Nanobody substitutions against S100 beta from Rivulidae

A phenylalanine in a helix near the target's C-terminus is the landmark of this site, with side chains from two nanobody loops gathered around its ring. The target is S100 calcium binding protein beta from Rivulidae fish.

Target sequence: MFDDLETAMATIIAVFQKYSERDGDKHKLKKSELKDLLHDELPDLMAHVKDQSTLDSLMDSLDADGDSECNFQEFMRFVSMVTVCCHEFFEHEDD

Starting nanobody: QVQLVESGGGLVQAGGTLKLSCAASGSISSFFLMAWYRQAPGKQRELVASILGRSSTAYADSVKGRFTISKDNAENTLYLRMNSLKPEDTAVYYCKALEFRDGPFRNYWGQGTQVTVSS

Modelled complex:
Amino acid sequence: MFDDLETAMATIIAVFQKYSERDGDKHKLKKSELKDLLHDELPDLMAHVKDQSTLDSLMDSLDADGDSECNFQEFMRFVSMVTVCCHEFFEHEDD
Amino acid sequence: QVQLVESGGGLVQAGGTLKLSCAASGSISSFFLMAWYRQAPGKQRELVASILGRSSTAYADSVKGRFTISKDNAENTLYLRMNSLKPEDTAVYYCKALEFRDGPFRNYWGQGTQVTVSS
Repeated sequence: MFDDLETAMATIIAVFQKYSERDGDKHKLKKSELKDLLHDELPDLMAHVKDQSTLDSLMDSLDADGDSECNFQEFMRFVSMVTVCCHEFFEHEDD
Repeated sequence: QVQLVESGGGLVQAGGTLKLSCAASGSISSFFLMAWYRQAPGKQRELVASILGRSSTAYADSVKGRFTISKDNAENTLYLRMNSLKPEDTAVYYCKALEFRDGPFRNYWGQGTQVTVSS
């Protein structure tokens, strides 16, 4: 029995682990695992991302230490970026 | 180029029901975050309802239990079903969408549809 925020945090962790535990290092996402995560879990976000170069650029921006894999901290930066953009969507600014 | 077009507004008696639609034009399939806003004469535009992803919905307190937001990705259409309408629901209703494409997120607004609720 979790409060809404605790449930959200637990869900983010569980989704990351679901894909990171498939192969190799269980604590990191390979590029293919990140691609699967994004397309399976965030299909509406990814609906207009059709070319490989956009996905490669996203992966490169998340791979802060240059090891071609995405650890949980890097994944959380992505989640934070998207969440901030969603939050800003609701703010009333000059259009 | 994306355009959002609202429809389904009109004049309705208090207690009545309307269903608003927001159709996206152009070559688009879905948006990650969509919302309905409304603006009554002389007031600021206010959020009415939002939907994140497939089914994560939120509502303004003033419309909870009466309004339902939904979307149909197959038809690329956002809906707002408004039940038990009150005169204070009278406003121009606007659709807003957030898109991730080729880098930056982009916001789109519709032109609005008038809803008038008479007592």

Nothing here was tested at the bench: all structures and binding effects are computed. Numbering is sequential along each chain rather than by an antibody scheme.

That phenylalanine is target F89, contacted by binder L33, A35, K96 and L98. Nearby are the target's hydrophobic helical residues M81, V82, C85, C86 and F90, and a loop spanning L42 to M46 that leads into A47 and H48. Substitutions are always in the binder, and each trial is compared with the baseline, the best design so far.

Trial 1. G53R in CDR2 and R101Q in CDR3 replace residues that only graze target D44 and H48, respectively. Relative to the baseline, the pair is predicted to strongly disfavor complex formation. No reliable pose emerges, so contacts cannot explain the loss, and the starting design stays.

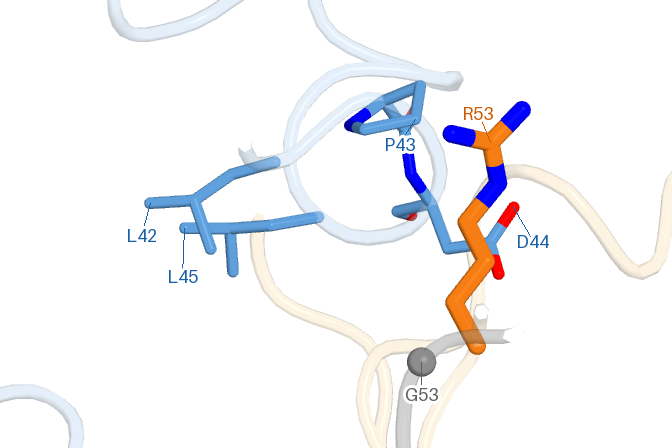
G53R laid onto the earlier pose near target L42 to L45, with the old side chain gray, the new one orange and target residues blue. In every panel, a dashed line is a polar contact in that particular model; some don't hold up in repeat predictions, and the text doesn't count them.

Trial 2. F100T and G103L both alter CDR3, where F100 rests against target L45 and V49 and G103 has no steady contact. Modelled engagement of the target intensifies. T100 keeps the L45 contact and forms a backbone-to-backbone hydrogen bond with target M46, while L103 reaches target L58 and M81. A small polar side chain at 100 may let the backbones approach while leucine covers a greasy patch, though their contributions cannot be separated. Both enter the baseline.

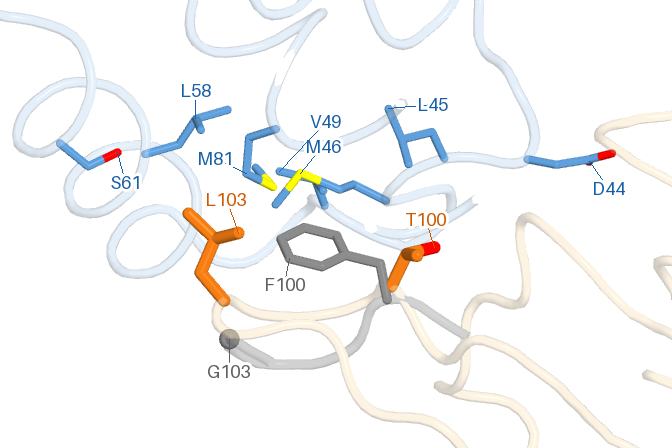
F100T and G103L with target L45, M46, V49, L58 and M81.

Trial 3. T100F and L103R change the same CDR3 positions, which contact target L45 and M46, and L58 and M81, respectively. Scored against the target, the variant shows a large loss in predicted affinity. F100 lies against target L45, M46 and V82 without the backbone bond, and R103 merely brushes target S61. A charged side chain probably suits leucine's hydrophobic patch poorly. Neither is kept.

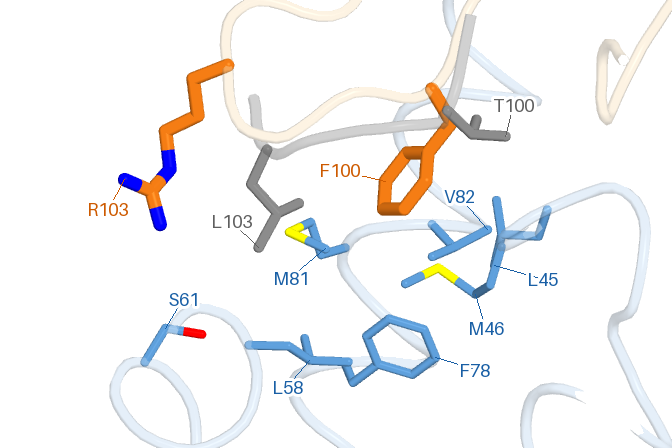
T100F and L103R with target L45, M46, S61, M81 and V82.

Trial 4. A35G removes a CDR1 methyl group lying against target F89, and G53I enlarges the CDR2 glycine at the edge of target D44. The binder is expected to end up binding much worse. Without a dependable pose, lost packing at 35 and crowding at 53 are only guesses. The baseline stands.

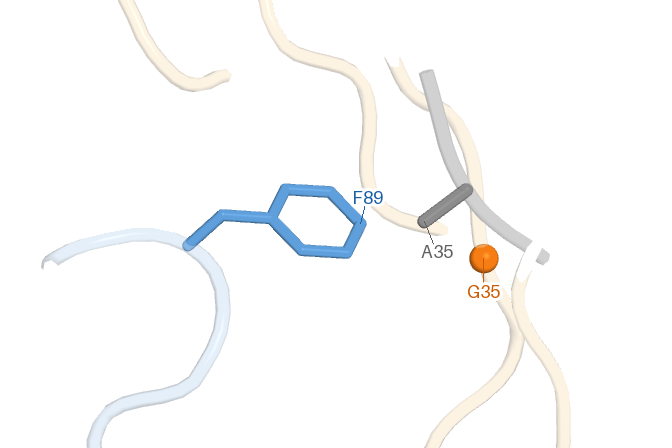
A35G beside target F89.

Trial 5. I28S in CDR1 and R101A in CDR3 shrink residues with marginal contacts, I28 to target H48 and R101 to target M46 and T54. In the model, the pair seems to favor complex formation. The S28 backbone hydrogen-bonds to target H48, while A101 leans on H48 and pairs its backbone with those of target A47 and H48. Binder D102 also gains a bond to H48, and T100 one to the target D44 backbone, although S30 lets go of target M46 and A47. Smaller side chains plausibly let both loops settle closer. Both join the baseline.

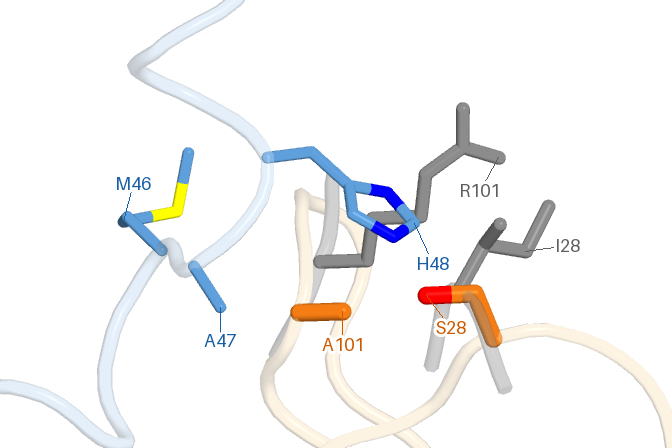
R101A and I28S with target M46, A47 and H48.

Trial 6. T100F and N107R are both in CDR3. T100 touches target L45 and bonds to the D44 and M46 backbones, while N107 only skims target F89. Predicted engagement wanes sharply. F100 contacts target L45 and V82 but makes neither bond, and R107 stays peripheral, near target E88 and F89. Binder A101 also loses its bond to target A47, suggesting that the ring disturbs the loop's fit. Neither is retained.

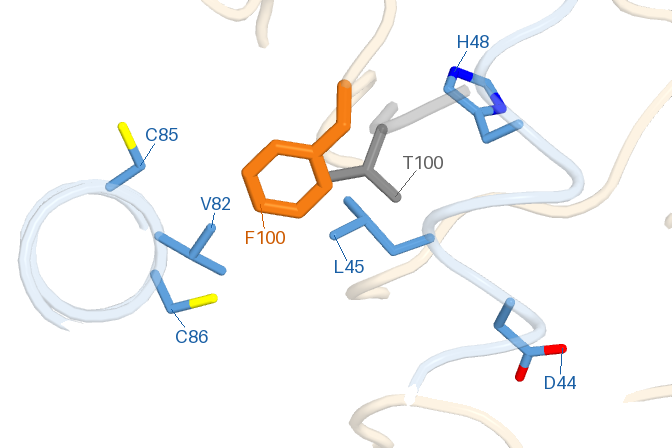
T100F with target D44, L45, H48 and V82.

Trial 7. A97V and T100S alter a CDR3 residue on the fringe of target F89 and the threonine lying along target D44 to M46. The result is essentially no change in computed affinity. V97 remains marginal, and S100 reproduces threonine's packing and hydrogen bonds. The small hydroxyl-bearing side chain thus seems to matter more than threonine's methyl group. The baseline keeps A97 and T100.

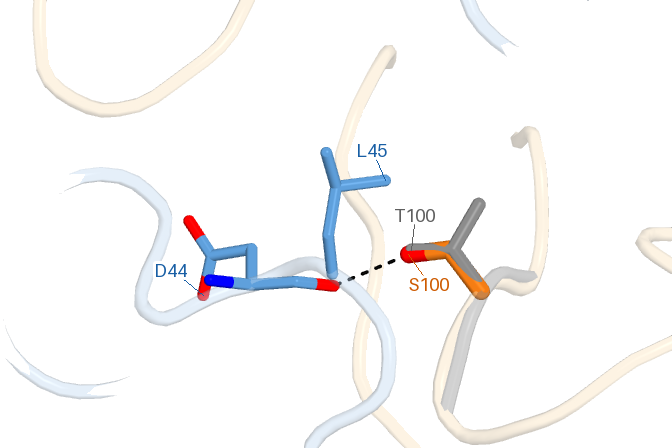
T100S beside target D44 and L45.

Trial 8. S30G removes a CDR1 hydroxyl bonded to the target D44 backbone, and T100F replaces the CDR3 threonine that also bonds there. The binder ends up with far weaker predicted binding. The pose shifts, leaving G30 barely reaching target H48 and K50, and F100 against target L45, V49 and L58. Losing polar anchors from both loops may be what lets the binder slide. Both are discarded.

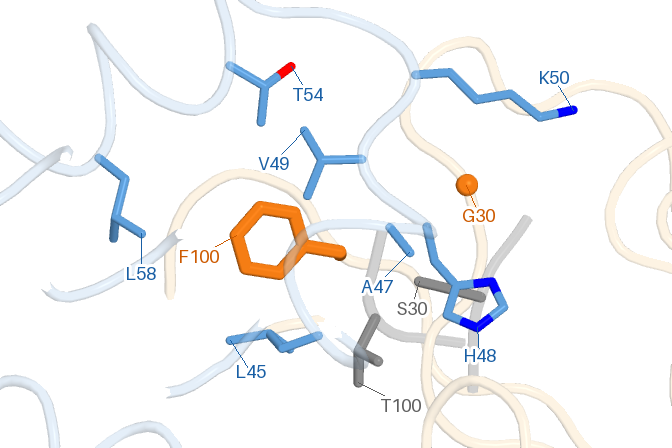
T100F and S30G with target L45, H48, V49, K50 and L58.

Trial 9. L33M changes the CDR1 leucine against target C86, F89 and F90, and L98P the CDR3 leucine against target C85 and F89. Relative to the baseline, they are predicted to disfavor the complex heavily. M33 keeps its partners, but P98 loses C85, and binder F32 comes off target L42 and V82. Proline's short, rigid ring may distort CDR3, though methionine could also contribute. Both leucines stay.

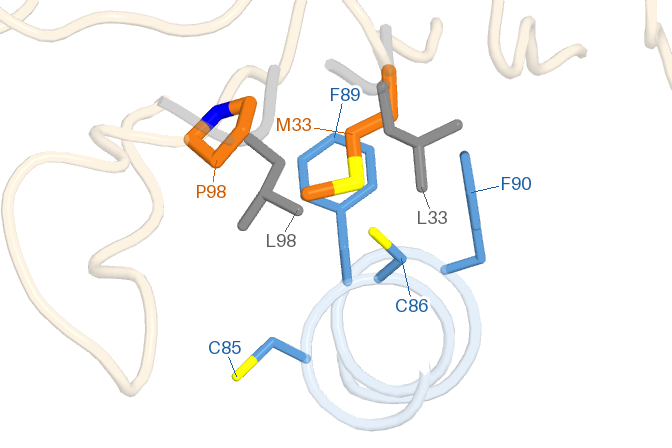
L33M and L98P with target C85, C86, F89 and F90.

Trial 10. K96W and A101L enlarge CDR3 residues. K96 lies along target F89 and bonds to its backbone, and A101 pairs with the target backbone at A47 and H48. Computed engagement falls steeply, and no credible pose is found. Tryptophan lacks lysine's flexible reach and leucine might crowd the backbone pairing, but neither idea can be checked. The baseline is unchanged.

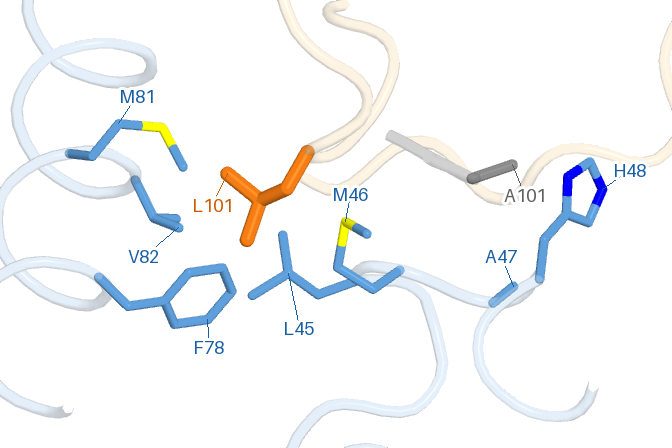
A101L laid onto the earlier pose near target M46, A47 and H48.

Trial 11. T100V puts a methyl in place of the CDR3 hydroxyl bonded to target D44, and L103I reshapes the leucine now against target M46 and M81. The variant shows a large loss in modelled affinity. V100 touches target L45 and H48 but makes neither of threonine's hydrogen bonds, and I103 only grazes target L58. Valine is nearly threonine's shape, which hints that the hydroxyl matters, but isoleucine's poorer reach may count as much. Neither is adopted.

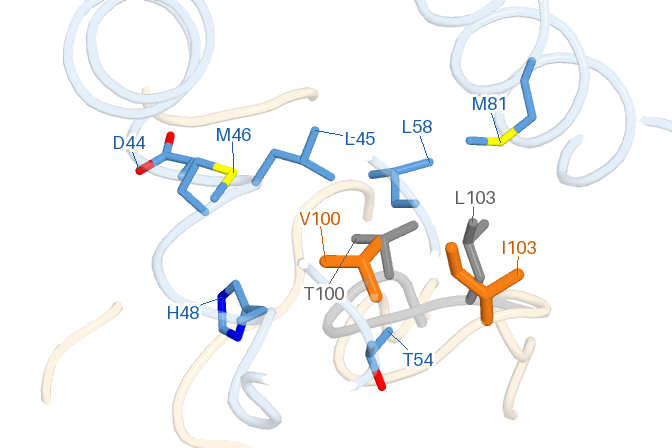
T100V and L103I with target D44, L45, M46, H48, L58 and M81.

Trial 12. L33V shortens the CDR1 leucine on target C86, F89 and F90. R54P replaces a CDR2 arginine that rests on target P43 and forms a salt bridge with D44. Binding is expected to end up much worse. V33 retains its partners, whereas P54 hardly meets D44, and binder F32 loses target L42 and V82. The missing charge pair is a likely cause, though it is not isolated. The baseline holds.

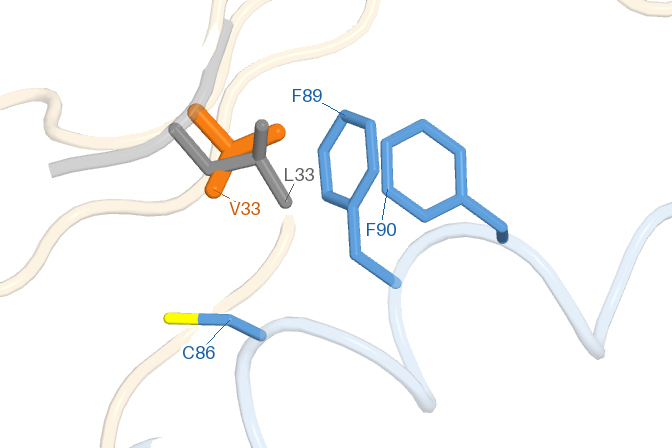
L33V with target C86, F89 and F90.

Trial 13. F32N replaces the CDR1 ring nestled among target L42, D44, L45, V82 and C86, while G53N changes the CDR2 glycine bordering D44. The pair is predicted to disfavor complex formation strongly. The binder moves, N32 makes only glancing contacts, and N53 stays marginal. A small polar amide probably cannot fill the hollow that phenylalanine occupies. Neither goes forward.

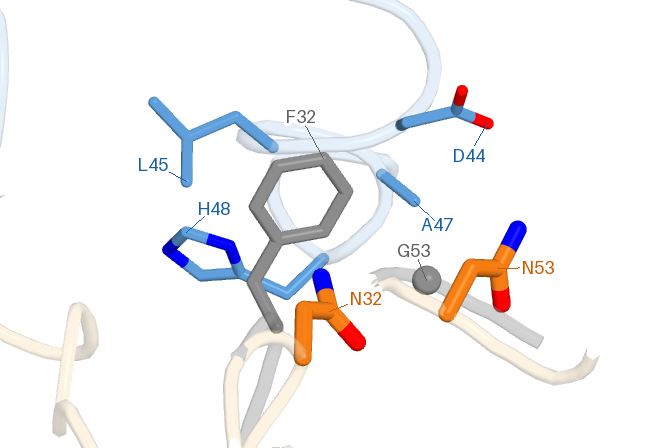
F32N and G53N, with the old binder laid onto the new pose, near target D44, L45, A47 and H48.

Trial 14. F31H alters a CDR1 residue scarcely touching target D44, and K96E reverses the charge of the CDR3 lysine bonded to the target F89 backbone. Predicted engagement drops drastically. There is no trustworthy pose to inspect, but glutamate cannot donate a hydrogen bond to a backbone carbonyl as lysine can, which may contribute. Both are dropped.

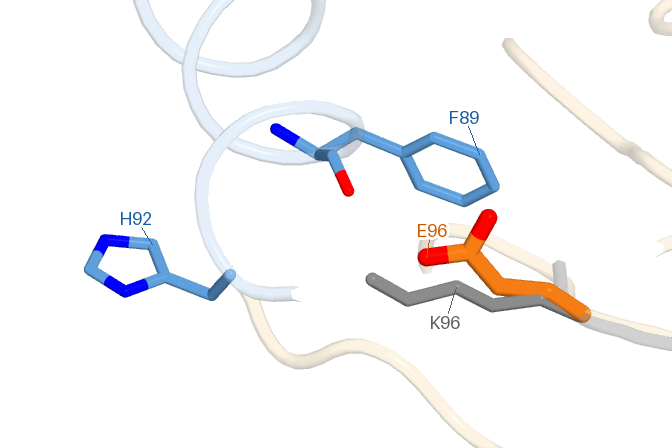
K96E laid onto the earlier pose near target F89 and H92.

Trial 15. R54F and K96Y put aromatic rings in place of the CDR2 arginine paired with target D44 and the CDR3 lysine on target F89. The variant suffers a large loss in predicted affinity, with no convincing pose. Removing these positive charges may hurt against this acidic target, although blame cannot be divided between the positions. The baseline remains.

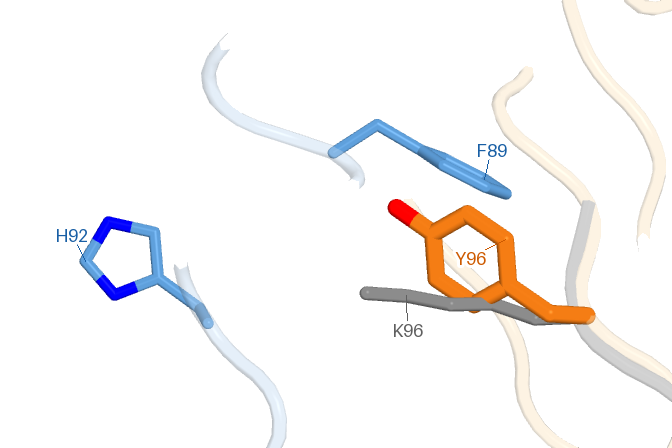
K96Y laid onto the earlier pose near target F89 and H92.

Trial 16. S30G removes the CDR1 side chain bonded to the target D44 backbone, and D102G the CDR3 side chain that touches and bonds to target H48. In the model, the binder ends up binding far worse. The pose shifts: G30 pairs with the H48 backbone instead, G102 just brushes target T54, and binder F32 leaves target L42 and V82. Lost anchors and added flexibility could both be responsible. Neither is kept.

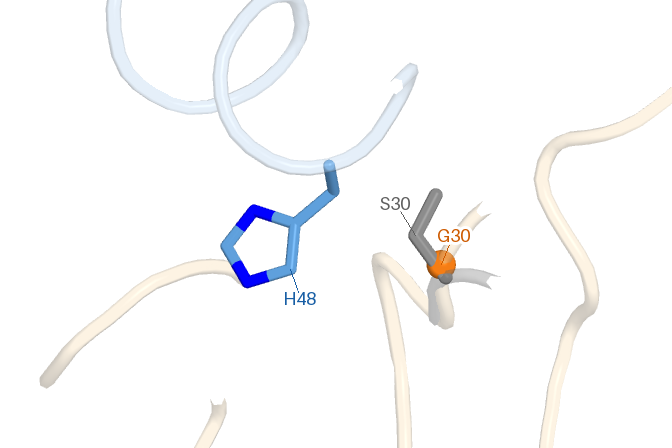
S30G near target H48, with the old binder laid onto the new pose.

The best design overall comes from trial 5 and carries I28S, F100T, R101A and G103L. It is predicted to bind far better than the start, with moderate confidence in the modelled interface.

Final nanobody: QVQLVESGGGLVQAGGTLKLSCAASGSSSSFFLMAWYRQAPGKQRELVASILGRSSTAYADSVKGRFTISKDNAENTLYLRMNSLKPEDTAVYYCKALETADLPFRNYWGQGTQVTVSS

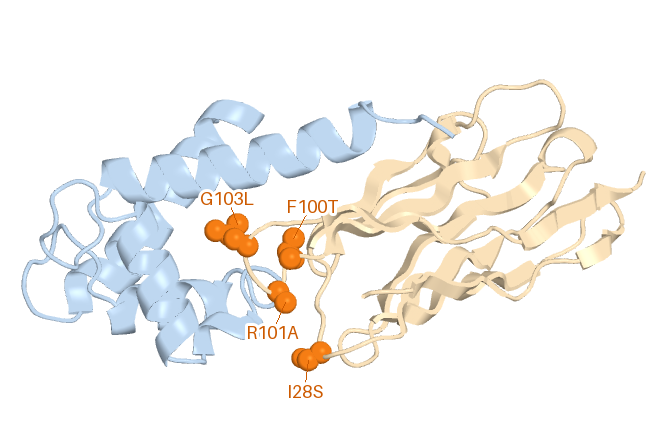
The final complex, with the target pale blue, the binder pale orange and side chains that differ from the start as orange spheres.

So what does this target want? Substitutions came in pairs, so preferences at single positions are inferences. The predictions favor hydrophobic coverage of the target's helical face: binder F32 between target L42, L45, V82 and C86, leucines at 33 and 98 with A35 around target F89, and L103 and F105 over target M46 and M81.

Along target D44 to H48, they favor small residues and hydrogen bonds: serine at binder 28 and 30, threonine or serine at 100, alanine at 101 and aspartate at 102. Binder R54 and framework K71 supply positive charge for target D44, while K96 bonds to the target F89 backbone.

The predictions argue against phenylalanine or valine at binder 100, arginine or isoleucine at 103, and trading away F32, R54, K96 or the hydroxyl of S30. Every variant that enlarges G53 also fares much worse, for reasons the contacts do not reveal.